The target was a class I SAM-dependent methyltransferase from Actinomycetes.

Target sequence: MLSIFAELASGGRIADVGCGPGQITQYLHQLGLDVFGIDLSPGMIEQARANFPELDLEVGSMAEIDRPDASLSGVIAWLSTIHLRDDQLPAVLVGFRRVLTDGAPVLMAFQVGDGPKHVDQQWGSQVDLTVHRRRPEAVAAMLQGAGFHVVMSTVFEPVGRPGAQVACLIGLST

Starting binder sequence: PNRKDLIELLKFFNNTQKYAKKGDREKAEEEIKKIKKLVEENSDDPKFQAIGEGLLAYLNALLEQ

Predicted starting complex, target first:
């Protein structure tokens, strides 16, 4: 999936939105792509810069990508839209379409399921995190409504997480 | 990799999954043959070869279910 996205997005600048500690950003960079990472968390960006000093990384929101219309050749959201509510996600996807050139890919990976899962404790402090699990067909419909043609949809079980399912969708901006 | 051929590869991949879900093994295997032909036509492109082989492995595992 990542290699397919990389080939579809080659020749321009790519955003890794919600990049966290930088693993996906680094992988795409190692393939020779012009990629940058965005994460809302300054702590995640600090960690990503420590892990991969060569990467172009910034603190920012995927909901308001600070790039001109039609300036990017690819957007990847790897397990990063799972914190968005269903009423937030469609507008975020329209924002992805806005920054992409015509025919450019989006890749989304997300947890498969039928609704939110609440996480009460994380990182030693009071954190009220909700992970939104989604059906692949529902996300495909949201992508289509935001101006994407979905060209690939796969579901896989992540290594070391028996019974978990991750969907990976590729859409081309229309 | 040739972009047109990559998109065609994905088309055949999606068709294979659709036919496998319907239980139409004959049509799924026809789409796999189209994938193999397209991979052969791009035999001088190692990135295309790696992508095509990965997709074929995924589809073969799917059909064995």
């Amino acid at each position: 999936m990542l290699s397919i996205f990389a080939e579809l997005a080659s020749g321009g600048r790519i955003a890794d939105v919600g990049c966290g500690p930088g693993q996906i950003t680094q992988y795409l960079h190692q393939l020779g792509l012009d990629v940058f990472g965005i994460d809302l968390s300054p702590g995640m960006i600090e960690q990503a810069r420590a892990n991969f000093p060569e990467l172009d990384l910034e603190v920012g929101s995927m909901a308001e990508i600070d790039r001109p219309d039609a300036s990017l050749s690819g957007v990847i959201a790897w397990l990063s839209t799972i914190h968005l509510r269903d009423d937030q996600l469609p507008a975020v996807l329209v924002g992805f379409r806005r920054v992409l050139t015509d025919g450019a890919p989006v890749l989304m990976a997300f947890q498969v399921g039928d609704g939110p899962k609440h996480v009460d404790q994380q990182w030693g402090s009071q954190v009220d995190l909700t992970v939104h699990r989604r059906r692949p067909e529902a996300v495909a419909a949201m992508l289509q409504g935001a101006g994407f043609h979905v060209v690939m949809s796969t579901v896989f079980e992540p290594v070391g997480r028996p019974g978990a399912q991750v969907a990976c969708l590729i859409g081309l901006s229309t | 990799p040739n972009r047109k051929d990559l998109i065609e590869l994905l088309k055949f991949f999606n068709n294979t999954q659709k036919y496998a879900k319907k239980g139409d093994r004959e049509k799924a295997e026809e789409e796999i043959k189209k994938i193999k032909k397209l991979v052969e036509e791009n035999s001088d492109d190692p990135k295309f070869q790696a992508i095509g082989e990965g997709l074929l492995a995924y589809l073969n595992a799917l059909l064995e279910q």

All structures and binding effects described here were computed, and none were measured.

## Mutant 1: P1R, L10I, K47Q

The predicted verdict on P1R, L10I and K47Q was weaker binding than the starting design, which remained the baseline. In the binder's opening loop, P1 had rested against target E7, whereas arginine found no lasting partner. On helix 1, L10 had contacted target I4, V151 and M152, and isoleucine lost I4. On helix 3, neutral glutamine could not keep K47's salt bridge to target E7. Binder I7 also left target L172, and no single swap could be blamed.

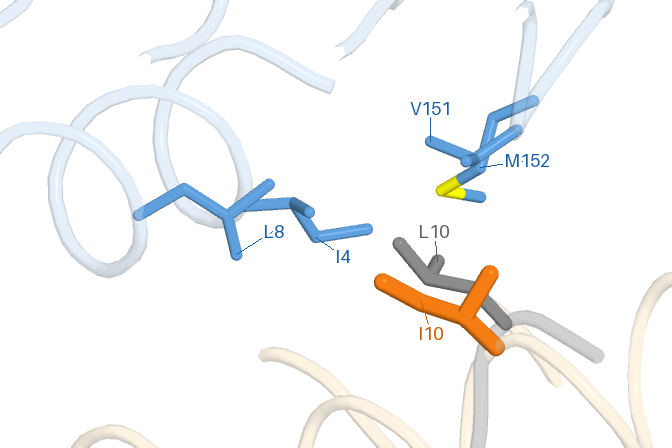
L10I, with the old side chain gray, the new one orange and target I4, L8, V151 and M152 blue. In every panel, a dashed line is a polar contact in that particular model; the text counts only contacts that most of the models share.

## Mutant 2: L55Y

The L55Y mutant was predicted to associate less readily than the baseline. On helix 3, tyrosine still met target I4, as leucine had. Binder R3 and L6 gained contacts, but L10 and N14 lost target V151, and F13 lost target T154. The bulky ring may have disturbed how helix 1 sat.

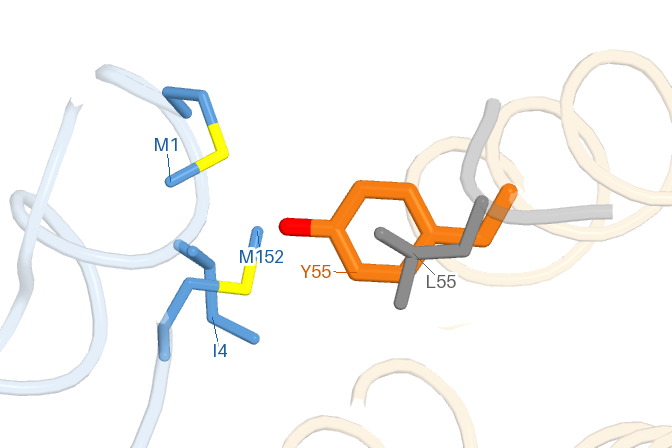
L55Y beside target M1, I4 and M152.

## Mutant 3: A20I

With A20I, the binder was expected to bind about as before, and the swap was not kept. Neither side chain at this helix 1 position held a contact with the target, so the added hydrophobic bulk probably had nothing to cover.

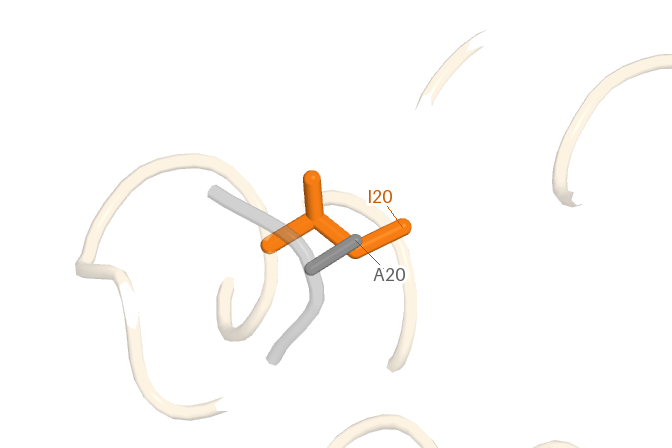
A20I, with no target residue near enough to draw.

## Mutant 4: K47Y

According to the prediction, K47Y greatly decreased binding. Lysine had paired its positive charge with target E7, which tyrosine cannot do. The mutant could not be placed reliably on the target, so the missing salt bridge was a likely cause but only an inferred one.

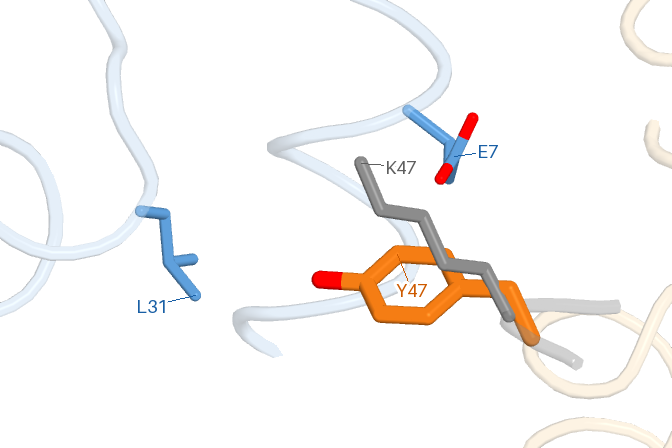
K47Y beside target E7 and L31.

## Mutant 5: L55F

For L55F, the computed verdict was poorer binding. Phenylalanine kept leucine's contact with target I4 and added M152, while binder L6 and Q17 also gained interactions. However, binder F13 and Y58 no longer lay against target T154. As with tyrosine, a ring here seemed to cost packing elsewhere.

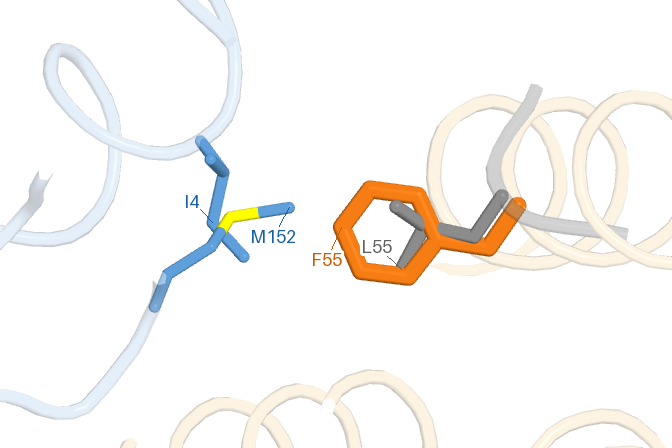
L55F beside target I4 and M152.

## Mutant 6: L10Y

The L10Y mutant was modelled as associating far less readily than the baseline. Leucine had nestled among target I4, V151 and M152. No dependable binding arrangement emerged for tyrosine, whose larger ring and polar hydroxyl may have suited this hydrophobic patch poorly.

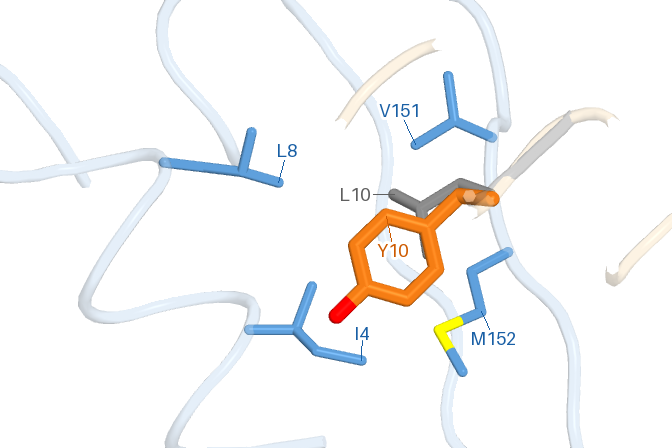
L10Y overlaid on the baseline's pose, with target I4, L8, V151 and M152.

## Mutant 7: R3Y, L10A, Y58N

Carrying R3Y, L10A and Y58N, the binder was expected to bind far less readily, and its placement was uncertain. R3 on helix 1 had hydrogen-bonded to the backbone of target L8 and G103. Y58 on helix 3 had lain against target T154 and bonded to the V155 backbone. Alanine also removed most of L10's hydrophobic bulk, so any of the swaps could have contributed.

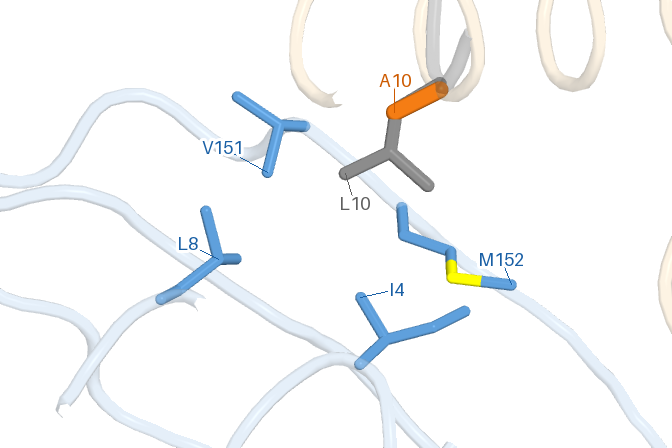
L10A overlaid on the baseline's pose, with target I4, L8, V151 and M152.

## Mutant 8: L6M, L10F, Q17Y

According to the model, L6M, L10F and Q17Y, all on helix 1, decreased binding. Methionine lost L6's contact with target L8, while F10 added L8 to leucine's former partners. Q17 had hydrogen-bonded to the target's S153 backbone; tyrosine instead bonded to the V155 backbone and leaned on T154. The binder shifted, giving K47 new contacts but costing P1 its packing and R3 its backbone bonds, losses that may have outweighed the gains.

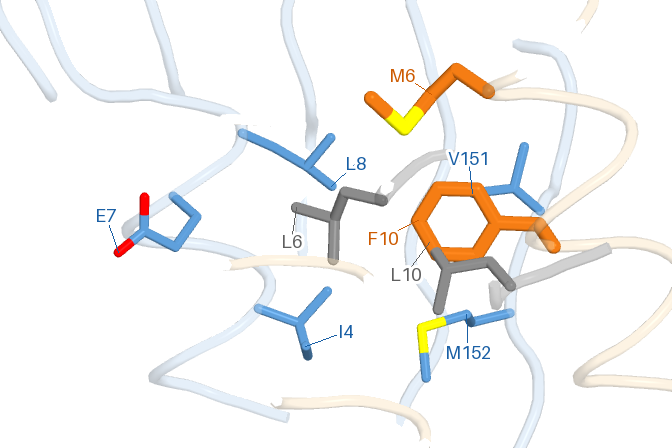
L10F and L6M beside target I4, E7, L8, V151 and M152.

## Mutant 9: P1L

The verdict on P1L was essentially unchanged predicted binding, so the baseline stayed. Leucine rested on target E7 as proline had. Binder R3 gained packing against target L8 while binder L55 lost target I4, changes that may have offset each other.

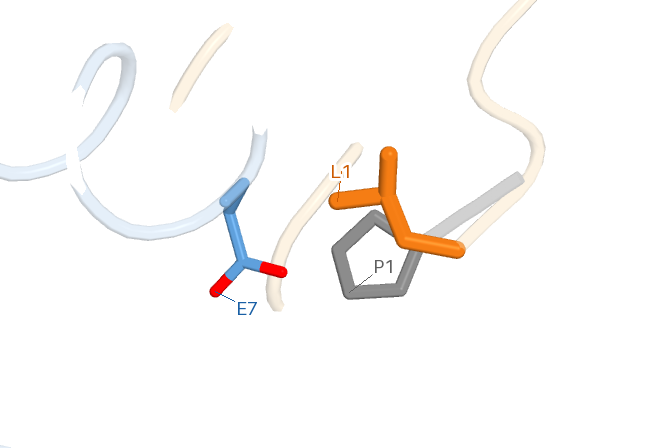
P1L beside target E7.

## Mutant 10: R3L, L6F, F13M

The mutant combining R3L, L6F and F13M was predicted to associate far less readily, with no trustworthy complex to inspect. Leucine could not supply R3's hydrogen bonds, phenylalanine enlarged the side chain facing target L8, and methionine replaced a ring that had covered target M152 and T154. Their effects could not be separated here.

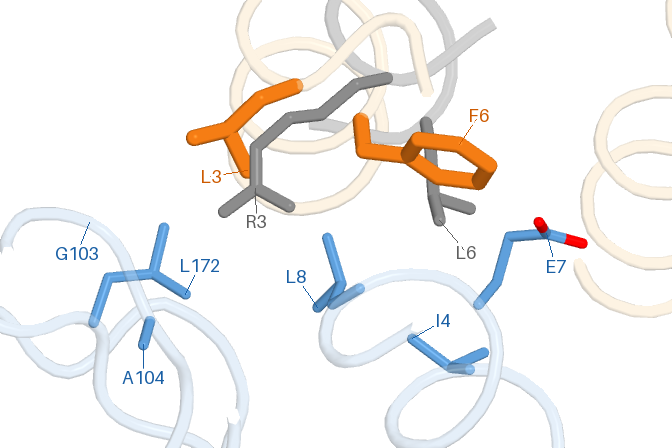
R3L and L6F beside target I4, E7, L8, G103, A104 and L172.

## Mutant 11: L6V

With L6V, the binder was expected to bind less readily. Valine met target L8 just as leucine had, so the contacts did not explain the decline. Its shorter side chain may have fitted less snugly, and its branching close to the backbone generally suits helices less well.

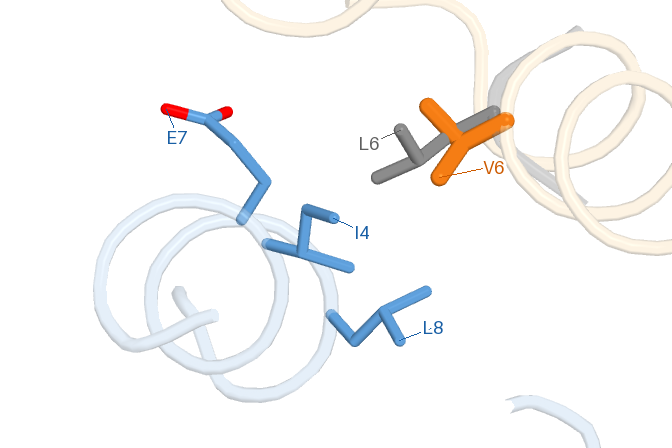
L6V beside target I4, E7 and L8.

## Mutant 12: P1M

According to the prediction, P1M increased binding, and this mutant became the baseline. Methionine kept proline's contact with target E7, while binder N14 lost its hydrogen bond to the target's V151 backbone and binder L55 loosened from target I4. These contacts did not account for the gain.

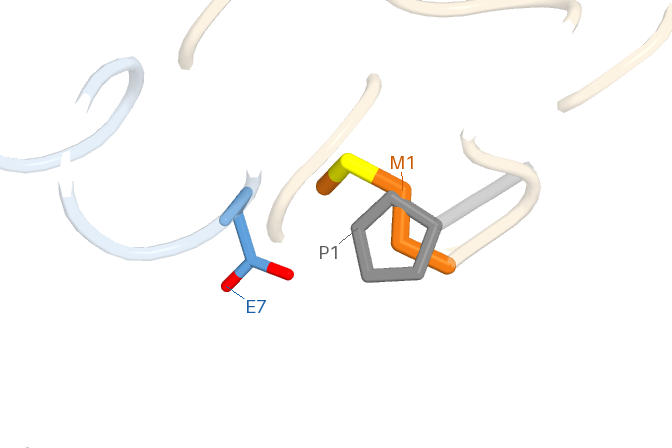
P1M beside target E7.

## Mutant 13: I7L

The computed verdict on I7L was improved binding, and it joined P1M in the baseline. On helix 1, isoleucine had by now only grazed target L8, whereas leucine brushed both L8 and L172. Binder N14 also regained its bond to the target's V151 backbone, suggesting that the differently branched side chain let the helix settle better.

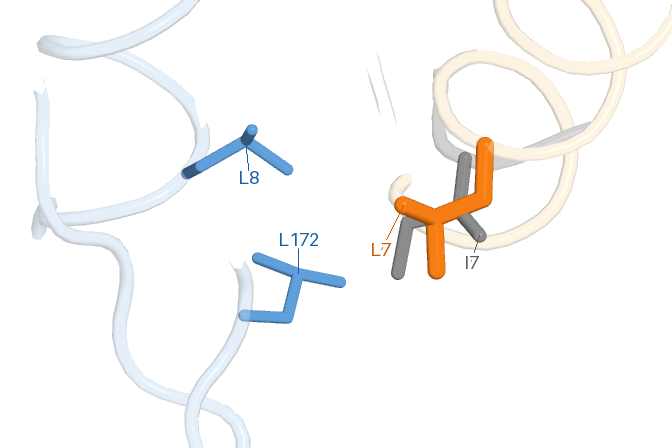
I7L beside target L8 and L172.

## Mutant 14: D44G

The D44G mutant was modelled as associating about as readily as the baseline and was not carried forward. This binder loop position engaged the target with neither residue, which probably explained why losing its charge mattered little.

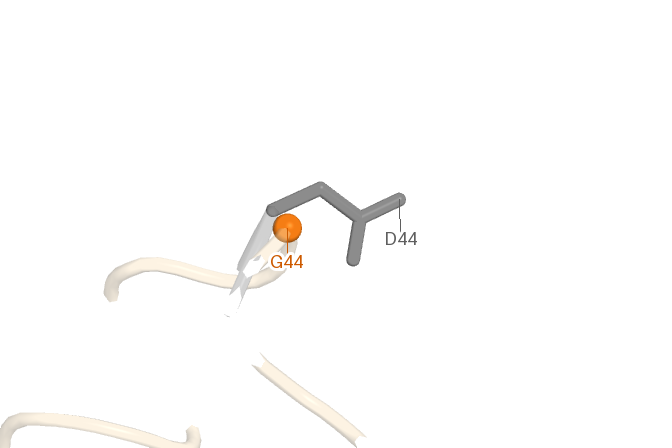
D44G, with no target residue close enough to show.

## Mutant 15: L9A, Y19F, E41K

Given L9A, Y19F and E41K, the binder was expected to bind much as before, and the baseline stood. Positions 9 and 19 on helix 1 and position 41 on helix 2 had no persistent target partner before or after the swaps.

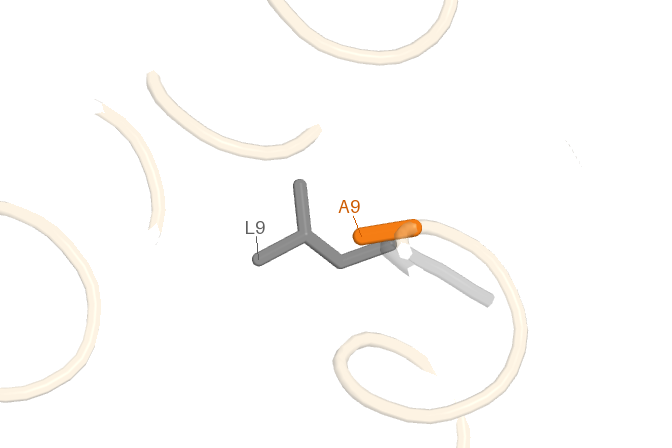
L9A, with no target residue within drawing range.

## Mutant 16: L6Y

According to the model, L6Y sharply decreased binding. Leucine had lain against target L8, but tyrosine lay against E7 instead. Trading a hydrophobic partner for a charged one probably gave up useful burial. Together with L6V, this suggested a site suited to leucine's size and shape.

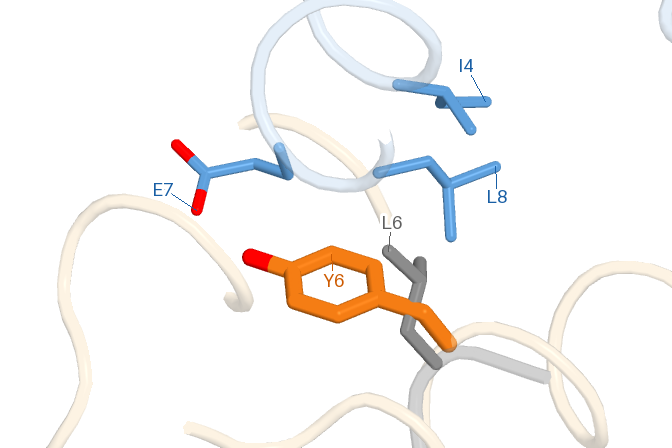
L6Y beside target I4, E7 and L8.

## Mutant 17: R3K, N14E, L55I

For R3K, N14E and L55I together, the predicted verdict was weaker binding. Lysine kept arginine's charge but hydrogen-bonded to target S10 and the E7 backbone instead of L8 and G103. Glutamate, lacking N14's amide donor, lost the bond to target V151. Isoleucine settled against target M152, where L55 had only skimmed I4 and M152. The altered hydrogen bonds were plausible causes, though no swap was isolated.

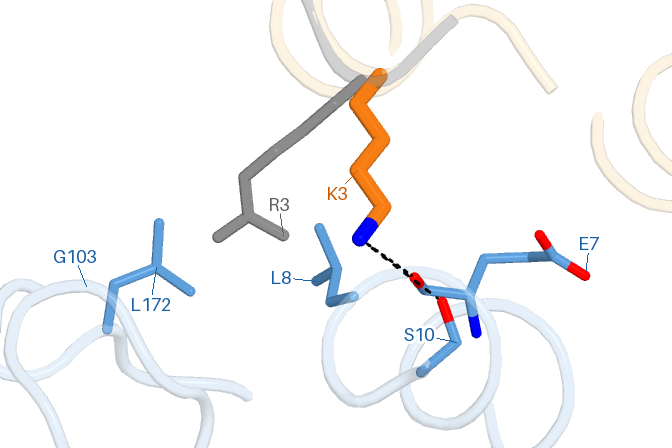
R3K beside target E7, L8, S10, G103 and L172.

## Mutant 18: R3L

The R3L mutant was predicted to associate far less readily than the baseline, and its position on the target was unresolved. Arginine had donated hydrogen bonds to the backbone of target L8 and G103, which leucine's side chain cannot do. Made alone, this swap pointed to R3 as an anchor.

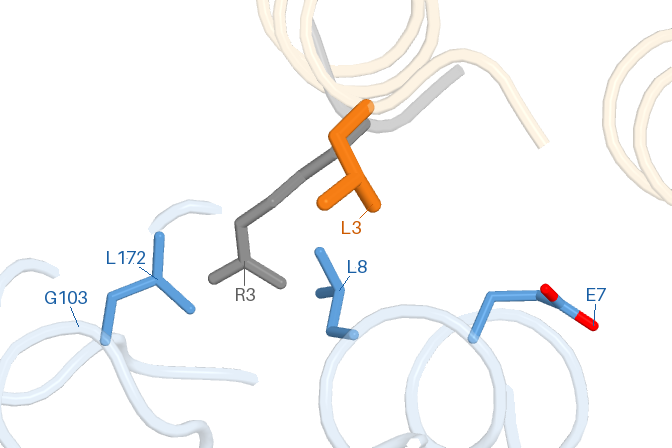
R3L overlaid on the baseline's pose, with target E7, L8, G103 and L172.

## Mutant 19: E26R, G54S, Y58F

With E26R, G54S and Y58F, the binder was expected to bind more readily, and all were kept. Positions 26 on helix 2 and 54 on helix 3 had no lasting target contact either way. Without the hydroxyl, F58 lost the bond to the target's V155 backbone and only brushed T154, V155 and F156. Binder Q17 meanwhile gained packing and a hydrogen bond with target T154. That exchange may have helped, but no single swap could be credited.

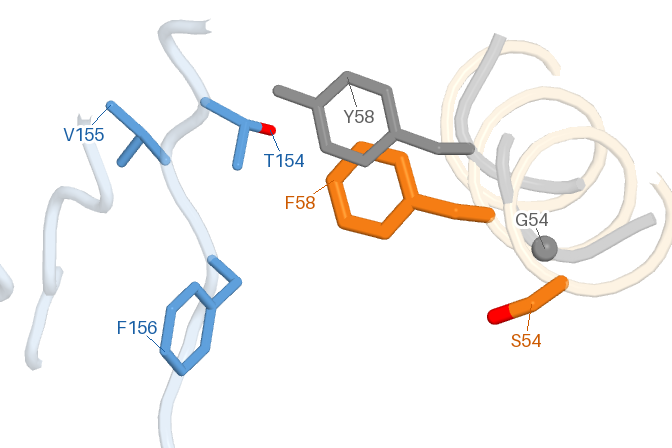
Y58F and G54S beside target T154, V155 and F156.

## The best design

The best design carried P1M, I7L, E26R, G54S and Y58F. Its predicted binding was far better than the starting design's, and its interface was modelled with confidence.

Final binder sequence: MNRKDLLELLKFFNNTQKYAKKGDRRKAEEEIKKIKKLVEENSDDPKFQAIGESLLAFLNALLEQ

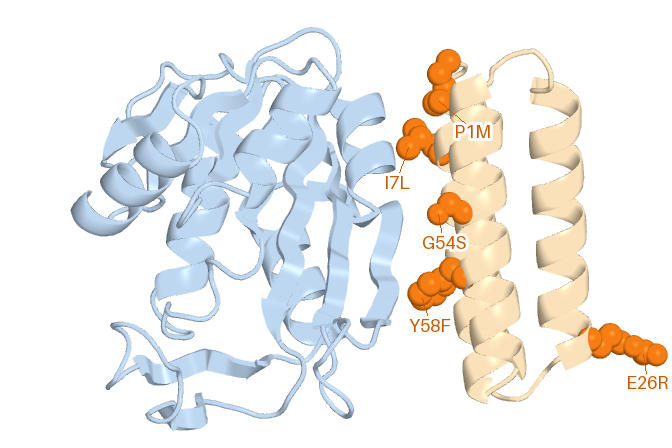
The final complex, with the target pale blue, the binder pale orange and side chains changed from the start as orange spheres.

## What this target wants

The predictions favored moderately sized hydrophobic side chains along binder helix 1: L6 against target L8, L7 against L172, and L10 among I4, V151 and M152. Binder F13 covered target M152 and T154, while I51 and L55 on helix 3 met target I4.

Around that patch, they favored arginine at binder position 3 for the target's L8 and G103 backbone, and positively charged K47 for target E7. The amides of binder N14 and Q17 bonded to the target strand at V151, S153 and T154, though neither was changed alone. Methionine was preferred at binder position 1, while F58 was supported only as part of a combination.

The predictions disfavored removing R3 or K47, shortening L6, and placing aromatic rings at binder positions 6, 10 or 55. Mutants that changed only positions without target contacts made little difference.